How does an antibody grip a surface where small hydrophobic side chains lie among glutamates and exposed backbone? It has to cover the valines while giving the neighbouring charges and peptide groups polar partners in place of water. That was the problem posed by this site on the dihydrolipoyllysine-residue acetyltransferase component of the pyruvate dehydrogenase complex from Actinomycetota.

Target sequence: MSVEVLFPSLSRTEPDAEGVVVTWFVGEGDFVTQNQLIAEVQVDKLDAEVLAPMAGTLRIVTNEGEVARQSSVVAYIDEARQVNL

Starting antibody Fv: VH: EVQLVQSGAEVKKPGASVKVSCKASGYDFTRYMMHWVRQAPGQGLEWIGGIVALVDYTKYRQKFQGRVTMTADTSTSTVYMELSSLRSEDTAVYYCARPPPSPTPDYKPPWLDVWGQGTLVTVSS VL: DVQVTQSPSSLSASVGDRVTITCRSSQSLPRVFVSNLLSWYLHKPGKAPQLLIYEASNRASGVPDRFSGSGSGTDFTLTISSLQPEDFATYYCMQSLRLPYTFGQGTKVEIK

Predicted starting complex, target first:
Amino acid sequence: MSVEVLFPSLSRTEPDAEGVVVTWFVGEGDFVTQNQLIAEVQVDKLDAEVLAPMAGTLRIVTNEGEVARQSSVVAYIDEARQVNL
Amino acid sequence: EVQLVQSGAEVKKPGASVKVSCKASGYDFTRYMMHWVRQAPGQGLEWIGGIVALVDYTKYRQKFQGRVTMTADTSTSTVYMELSSLRSEDTAVYYCARPPPSPTPDYKPPWLDVWGQGTLVTVSS
Amino acid sequence: DVQVTQSPSSLSASVGDRVTITCRSSQSLPRVFVSNLLSWYLHKPGKAPQLLIYEASNRASGVPDRFSGSGSGTDFTLTISSLQPEDFATYYCMQSLRLPYTFGQGTKVEIK
């Protein structure tokens, strides 16, 4: 099973504003636990922490310094034995 | 055609600053990190930092933190790298480089396919 | 920071030789379902670096077939199957799993 990790919506007045992943605190393929702090993001000088929505293996989509839309997928978390198509 | 054209060679004294320019053409440079890499004589390639102009994001290698500033002028499609408090060890060829543009918004290739011609900065007493 | 280490630091070879350069990373570079984030560059004196290989094994546009890359995880190899006179240069691997990007120390290839 694969769960999406989303870029949080930080600006209600500018929902289309693009942001950046500032820091990944964990690496590709690392095991993360639910609510673990995994990244920091920024939109227009507004910062937010990204927490893992569940435990599993992290797959990074958007690297540090890459532009992303609010609410876009920045990573996936896979449970270890999930078979994907 | 994508090009990165850098400013000319500089000779500086220790303690001075240098500002190297990199003019981008042929793509929307603001959406991708512009990287700076240097090579001192007899040394390998060293990543200095990068700037993503669209979102005003900069990242510097820790050894340069406090001495390097990267800025962009979108009206001239130019990125600048300023290195202050110069030392003889800062003598190097400085390159700007960019990753290829992604065809999808979800993946940005993290390798450096287009490089500027290099700018020699010489720091001597 | 992720570090990468090249071997050897230099080598001498004849035209037509098979040359192998290795790069070892301090951390695993593949992402699950994504290719390894290692690239190889050629650098000649007075010229800008030139991308040869991206994602460990893909040749960049215009790079001759004699250049190939392989490896995964922490161990990567650049191979030149039949060395040509124009291949004398210094070769660098670079990891781009995370910032700061880091280069190997370089491998100088000299033609006999």

All structures and changes in binding described here were computed, and none was measured. Numbering is sequential along each chain. Each variant was made from the best design so far, called the reference, and compared with it.

Put simply, heavy-chain Y57→D was predicted to make the antibody stick far less tightly. In CDR-H2, the tyrosine had covered target V20, V22 and G65 and hydrogen-bonded to the V22 backbone. The aspartate variant could not be placed reliably, but a short, charged side chain seemed a poor match for those valines. The starting design remained the reference.

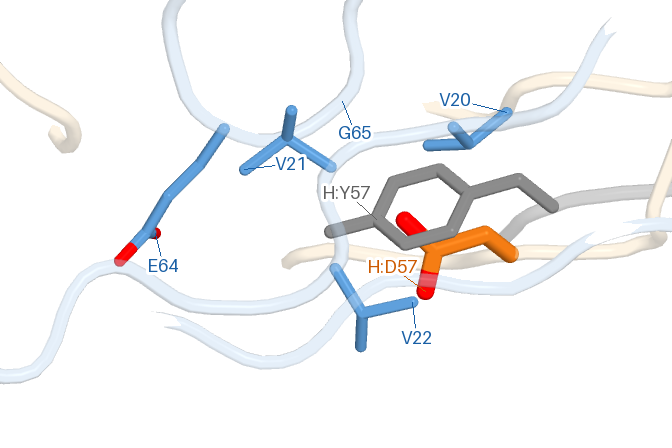
Heavy-chain Y57→D near target V20, V22 and G65, with the old side chain gray, the new one orange and target residues blue. Dashes in these pictures mark polar contacts in a single prediction; the text goes by what most predictions agree on, which may be fewer bonds.

In the light-chain F33→K variant, modelled binding was weaker than in the reference. This CDR-L1 phenylalanine had no consistent target contact in the starting model, and the lysine variant's position on the target was uncertain, so the contacts offered no explanation. Phenylalanine stayed.

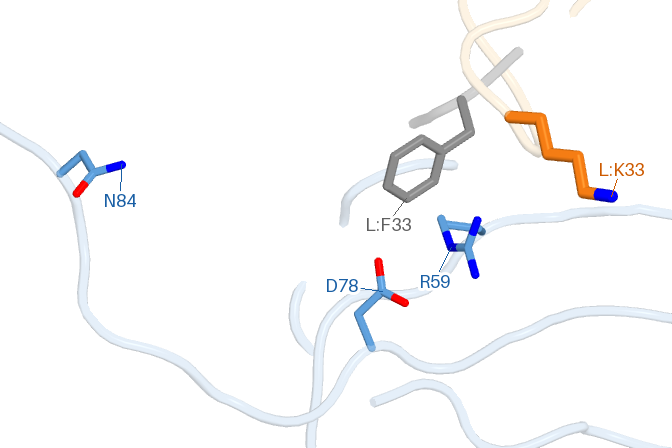
Light-chain F33→K, shown with target R59, D78 and N84.

Light-chain V32→H/S35→G, compared with the reference, was predicted to enhance affinity. The CDR-L1 valine had simply rested against target R59. Histidine kept that contact, added a hydrogen bond to R59 and made another through its own backbone to target E28. Position 35 had no lasting contact either way. The new polar bonds offered a plausible reason, but glycine might also have reshaped the loop, so the credit belonged to the pair. Both edits were carried forward.

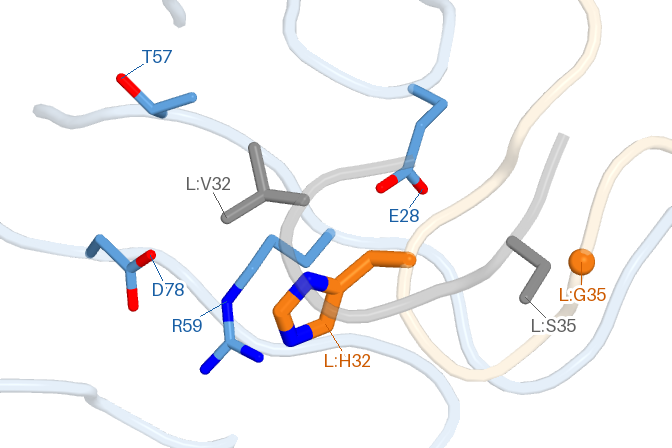
Light-chain V32→H/S35→G, shown with target E28 and R59.

Light-chain P30→K came out as probably tighter than the reference in the prediction. The CDR-L1 proline had no regular partner, and lysine only grazed target E28. Meanwhile, the salt bridge from heavy-chain K59 to target E64 disappeared, as did the hydrogen bond from light-chain H32 to target R59. These contacts did not explain the gain, though a freer loop or extra positive charge near an acidic surface might have helped. The edit joined the reference.

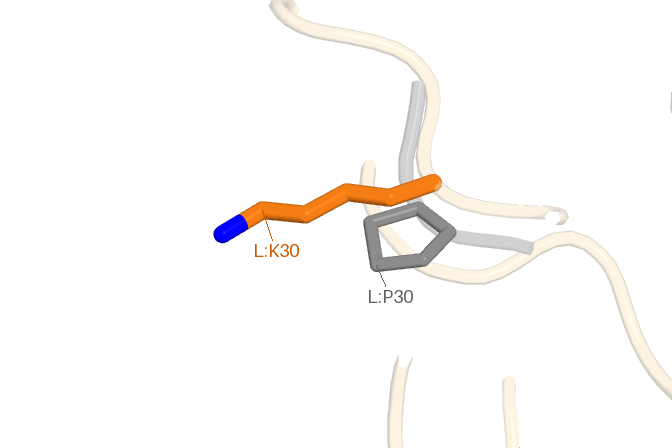
Light-chain P30→K, with no target residue close enough to be drawn.

After light-chain F33→S, the predicted affinity was lower. In this reference, the phenylalanine lay against target R59, V61 and Y76, whereas serine held no stable contact. Light-chain R31 gained a hydrogen bond to the target I60 backbone, apparently too little to replace the surface buried by the ring. The edit was dropped.

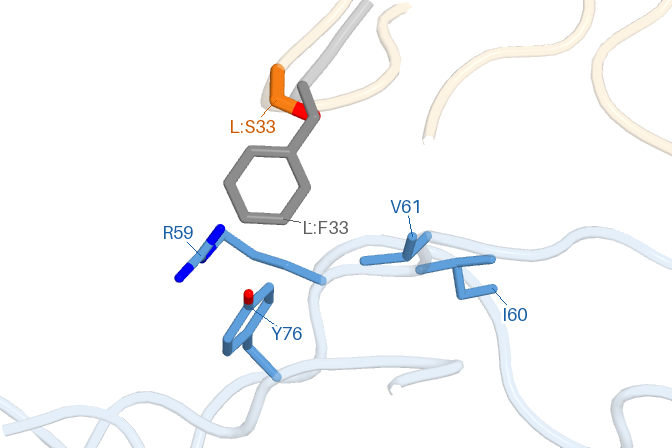
Light-chain F33→S beside target R59, V61 and Y76.

Computed against the reference, heavy-chain V55→H was strongly negative for binding. The CDR-H2 valine had fitted against target G19, V20 and V67. Histidine traded V67 for target E18, and heavy-chain L54 lost V67 as well. The larger, more polar ring probably disturbed the loop's cover over this hydrophobic spot, and valine was retained.

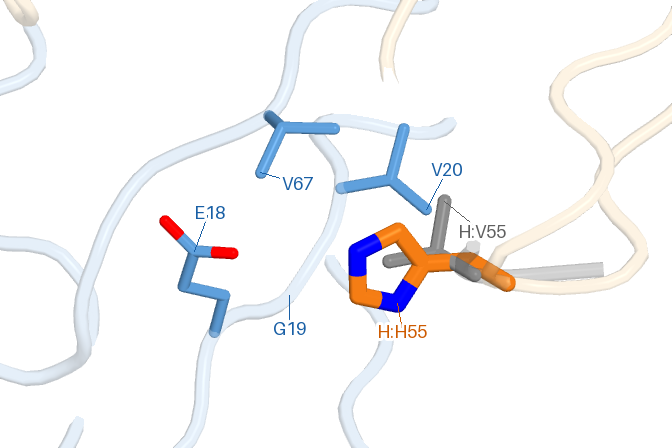
Heavy-chain V55→H beside target E18, G19, V20 and V67.

In short, heavy-chain V52→Y was expected to make the antibody hold much less tightly. Valine had only brushed target G65 and V67, while tyrosine pressed against target E66 and V67, and new salt bridges formed elsewhere. However, heavy-chain L54 lost target V67, and heavy-chain V55 and Y57 lost their hydrogen bonds to target Q42 and V22, respectively. The bulky ring seemed to gain its contacts at the expense of its CDR-H2 neighbours, and it was not kept.

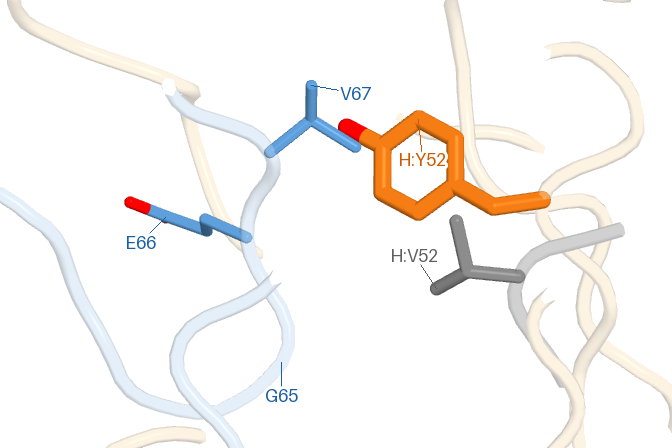
Heavy-chain V52→Y beside target G65, E66 and V67.

In the heavy-chain Y57→F/light-chain H32→I variant, predicted binding was weaker than in the reference. Phenylalanine still covered target V20, V22 and G65 but lacked the hydroxyl to bond with the V22 backbone. Isoleucine preserved the contact with target R59 and the backbone hydrogen bond to target E28. The missing hydroxyl was a reasonable suspect, but other contacts shifted too, and this pair could not apportion the loss. Neither edit advanced.

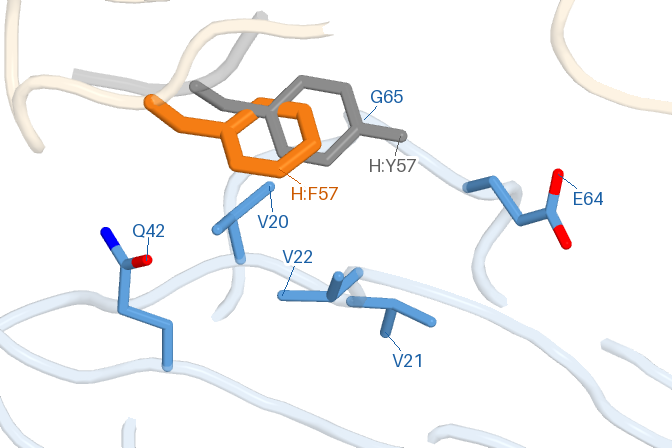
Heavy-chain Y57→F beside target V20, V22 and G65.

Light-chain R31→S, set against the reference, was predicted to reduce affinity. The CDR-L1 arginine had lain along target E28 and donated a hydrogen bond to the target V61 backbone. Serine made only glancing contact with target E28 and I60. Although it can also donate a hydrogen bond, it was probably too short to span the gap. Arginine stayed.

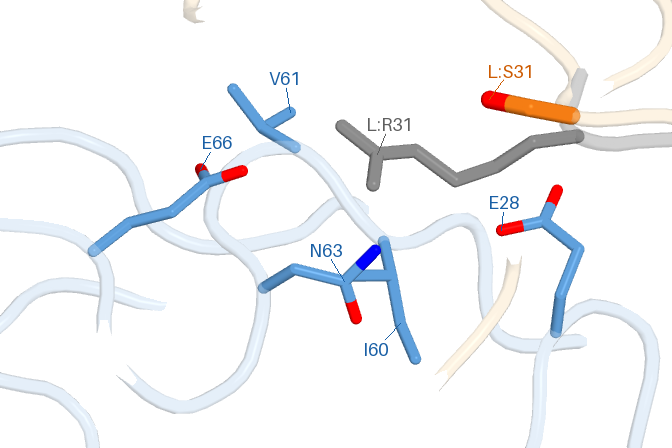
Light-chain R31→S beside target E28, I60 and V61.

Light-chain R31→H was probably indistinguishable from the reference in modelled affinity. Histidine maintained the contact with target E28 and bonded to the backbone of target I60 in place of V61. Taken with the serine result, this suggested that reaching the target backbone mattered more than carrying a full positive charge. With no clear gain, the reference kept arginine.

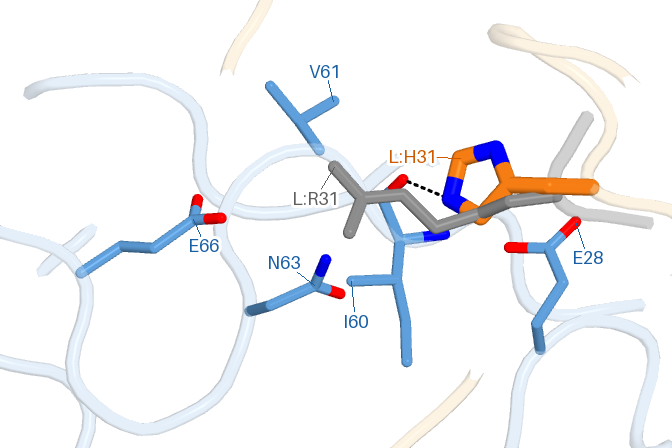
Light-chain R31→H beside target E28, I60 and V61.

After heavy-chain V52→T, the computed affinity was higher. Threonine is about the size of valine but replaces a methyl with a hydroxyl, and it turned a faint contact into a hydrogen bond to the target G65 backbone. Heavy-chain M33 also settled against G65, and light-chain R31 gained a salt bridge to target E28 and a bond to the target I60 backbone, though hydrogen bonds to target Q42 and N63 were lost elsewhere. Threonine plausibly satisfied a backbone group without tyrosine's crowding. The edit was carried forward.

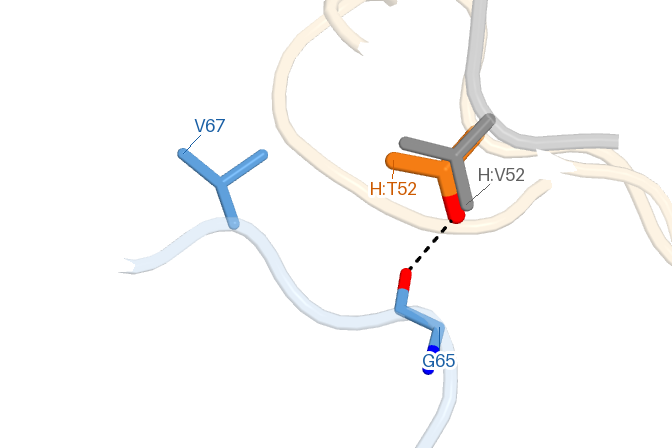
Heavy-chain V52→T beside target G65 and V67.

Computed on its own against the reference, light-chain H32→I was negative for binding. Like histidine, isoleucine touched target R59 and bonded through its backbone to target E28, so the local contacts did not explain the difference. Farther away, heavy-chain M33 lost target G65. Histidine stayed, and the result cautioned against blaming the earlier paired loss solely on heavy-chain Y57→F.

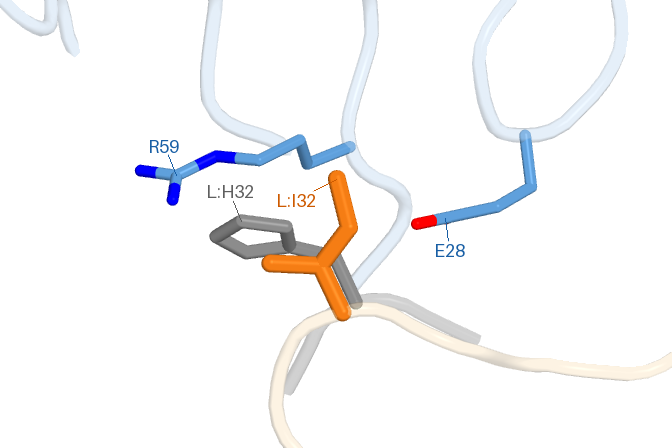
Light-chain H32→I beside target E28 and R59.

Put simply, heavy-chain Y57→H made the modelled antibody stick far less tightly. Histidine still met target V20 and V22 but lost target G65 and the hydrogen bond to the V22 backbone. Heavy-chain V55 also came away from target G19 and V67. The smaller ring apparently could not reproduce tyrosine's combination of surface and reach, and new contacts elsewhere in CDR-H2 did not compensate. Tyrosine was retained.

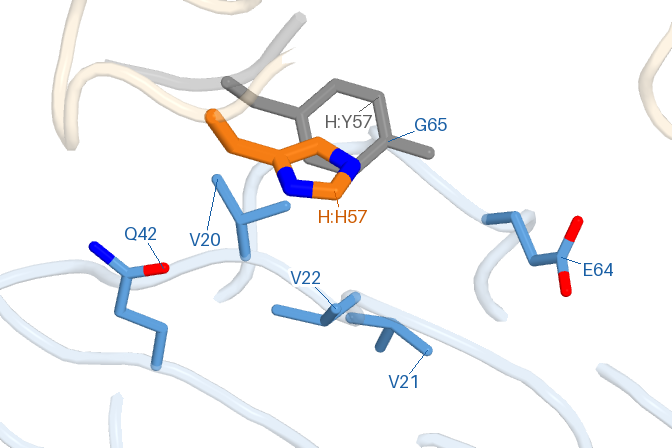
Heavy-chain Y57→H beside target V20, V22 and G65.

In the heavy-chain D56→I variant, binding was expected to be weaker than in the reference. The aspartate had no persistent target contact, and isoleucine merely skimmed target Q42. Direct contacts left the loss unexplained, although aspartate often stabilizes turns and may have helped shape CDR-H2. The edit was set aside.

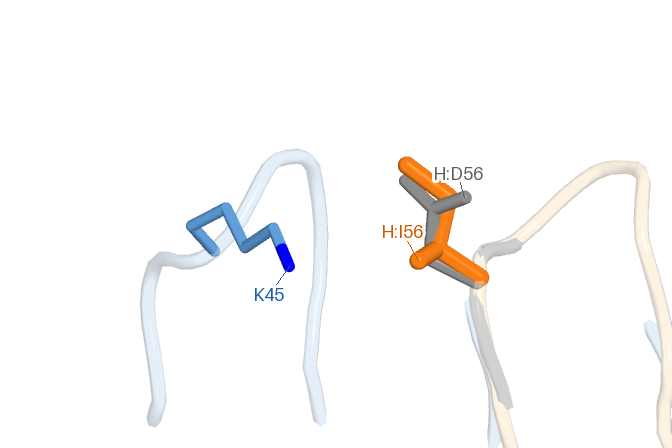
Heavy-chain D56→I, shown with target K45.

Light-chain R31→V, compared with the reference, was predicted to reduce affinity sharply. By now the arginine lay against target E28 and I60, formed a salt bridge with E28, and hydrogen-bonded to the I60 backbone and to target N63. Valine kept only the packing against E28. Its short, nonpolar side chain could supply none of those polar bonds, which likely accounted for the large loss. The reference was unchanged.

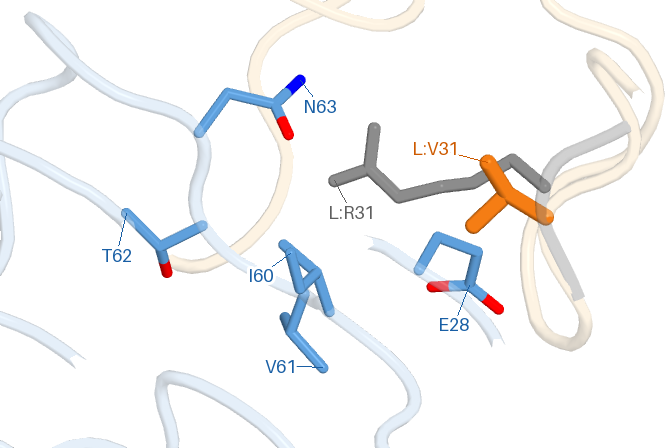
Light-chain R31→V beside target E28, I60 and N63.

Heavy-chain R31→G was modelled as probably looser than the reference. This arginine, in CDR-H1, had formed a salt bridge with target E18, whereas glycine scarcely reached target V67. Heavy-chain M33 and light-chain R31 also lost contacts, so the cost may have extended beyond the missing charge pair. Arginine was kept.

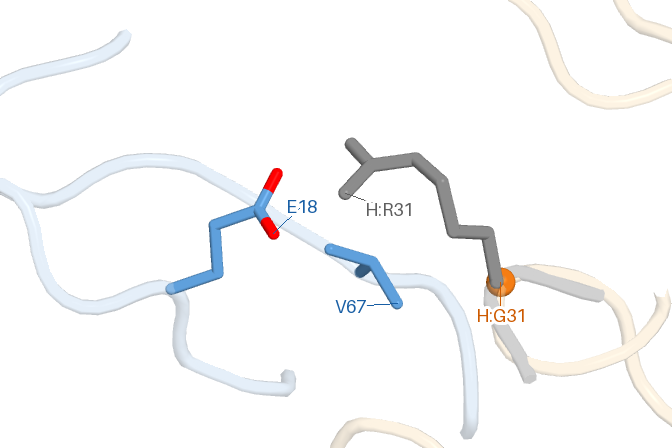
Heavy-chain R31→G, shown with target E18 and V67.

After heavy-chain M33→S/light-chain L99→Q, the predicted affinity was lower. Serine in CDR-H1 gave up methionine's contact with target G65, and glutamine in CDR-L3 only brushed target E64, where leucine had rested. Heavy-chain Y57 also lost its bond to the target V22 backbone. Reduced nonpolar packing was a plausible cause, but neither edit was tested alone, and both were discarded.

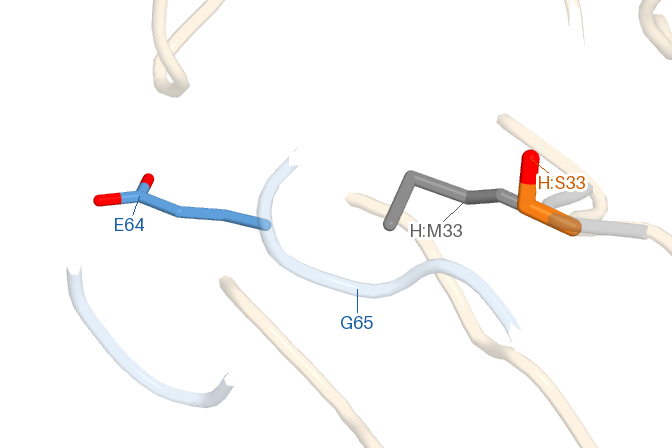
Heavy-chain M33→S beside target E64 and G65.

The best design overall combined light-chain P30→K/V32→H/S35→G with heavy-chain V52→T. It was predicted to bind far better than the starting design, and its interface was modelled with confidence.

Final sequence: VH: EVQLVQSGAEVKKPGASVKVSCKASGYDFTRYMMHWVRQAPGQGLEWIGGITALVDYTKYRQKFQGRVTMTADTSTSTVYMELSSLRSEDTAVYYCARPPPSPTPDYKPPWLDVWGQGTLVTVSS VL: DVQVTQSPSSLSASVGDRVTITCRSSQSLKRHFVGNLLSWYLHKPGKAPQLLIYEASNRASGVPDRFSGSGSGTDFTLTISSLQPEDFATYYCMQSLRLPYTFGQGTKVEIK

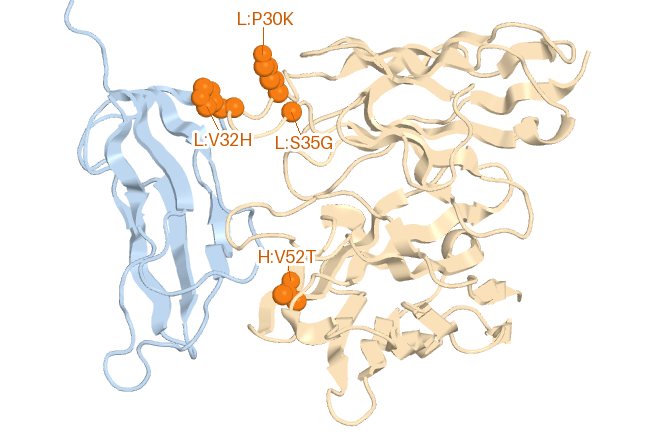
The final complex, with the target pale blue, the antibody pale orange and side chains that differ from the start as orange spheres.

For this target, the predictions favored a close-fitting hydrophobic CDR-H2 with hydrogen bonds to exposed backbone. Heavy-chain L54, V55 and Y57 together covered target V20, V22 and V67, with tyrosine supplying both a broad ring and a hydroxyl. At heavy-chain position 52, they favored a compact hydrogen-bonding side chain facing target G65.

In the light chain, the predictions favored a donor long enough to reach the target backbone at position 31, either arginine or histidine, followed by histidine at 32 and phenylalanine at 33. Lysine at 30 helped for unclear reasons, and glycine at 35 was never assessed alone. Heavy-chain R31, light-chain R31 and the untested light-chain R98 paired with target E18, E28 and E64, respectively.

The predictions argued against rings at heavy-chain positions 52 and 55, shorter polar substitutes for heavy-chain Y57, and trimming either chain's R31 or light-chain F33 to a small residue. They also favored keeping heavy-chain D56, even though it had no steady partner on the target.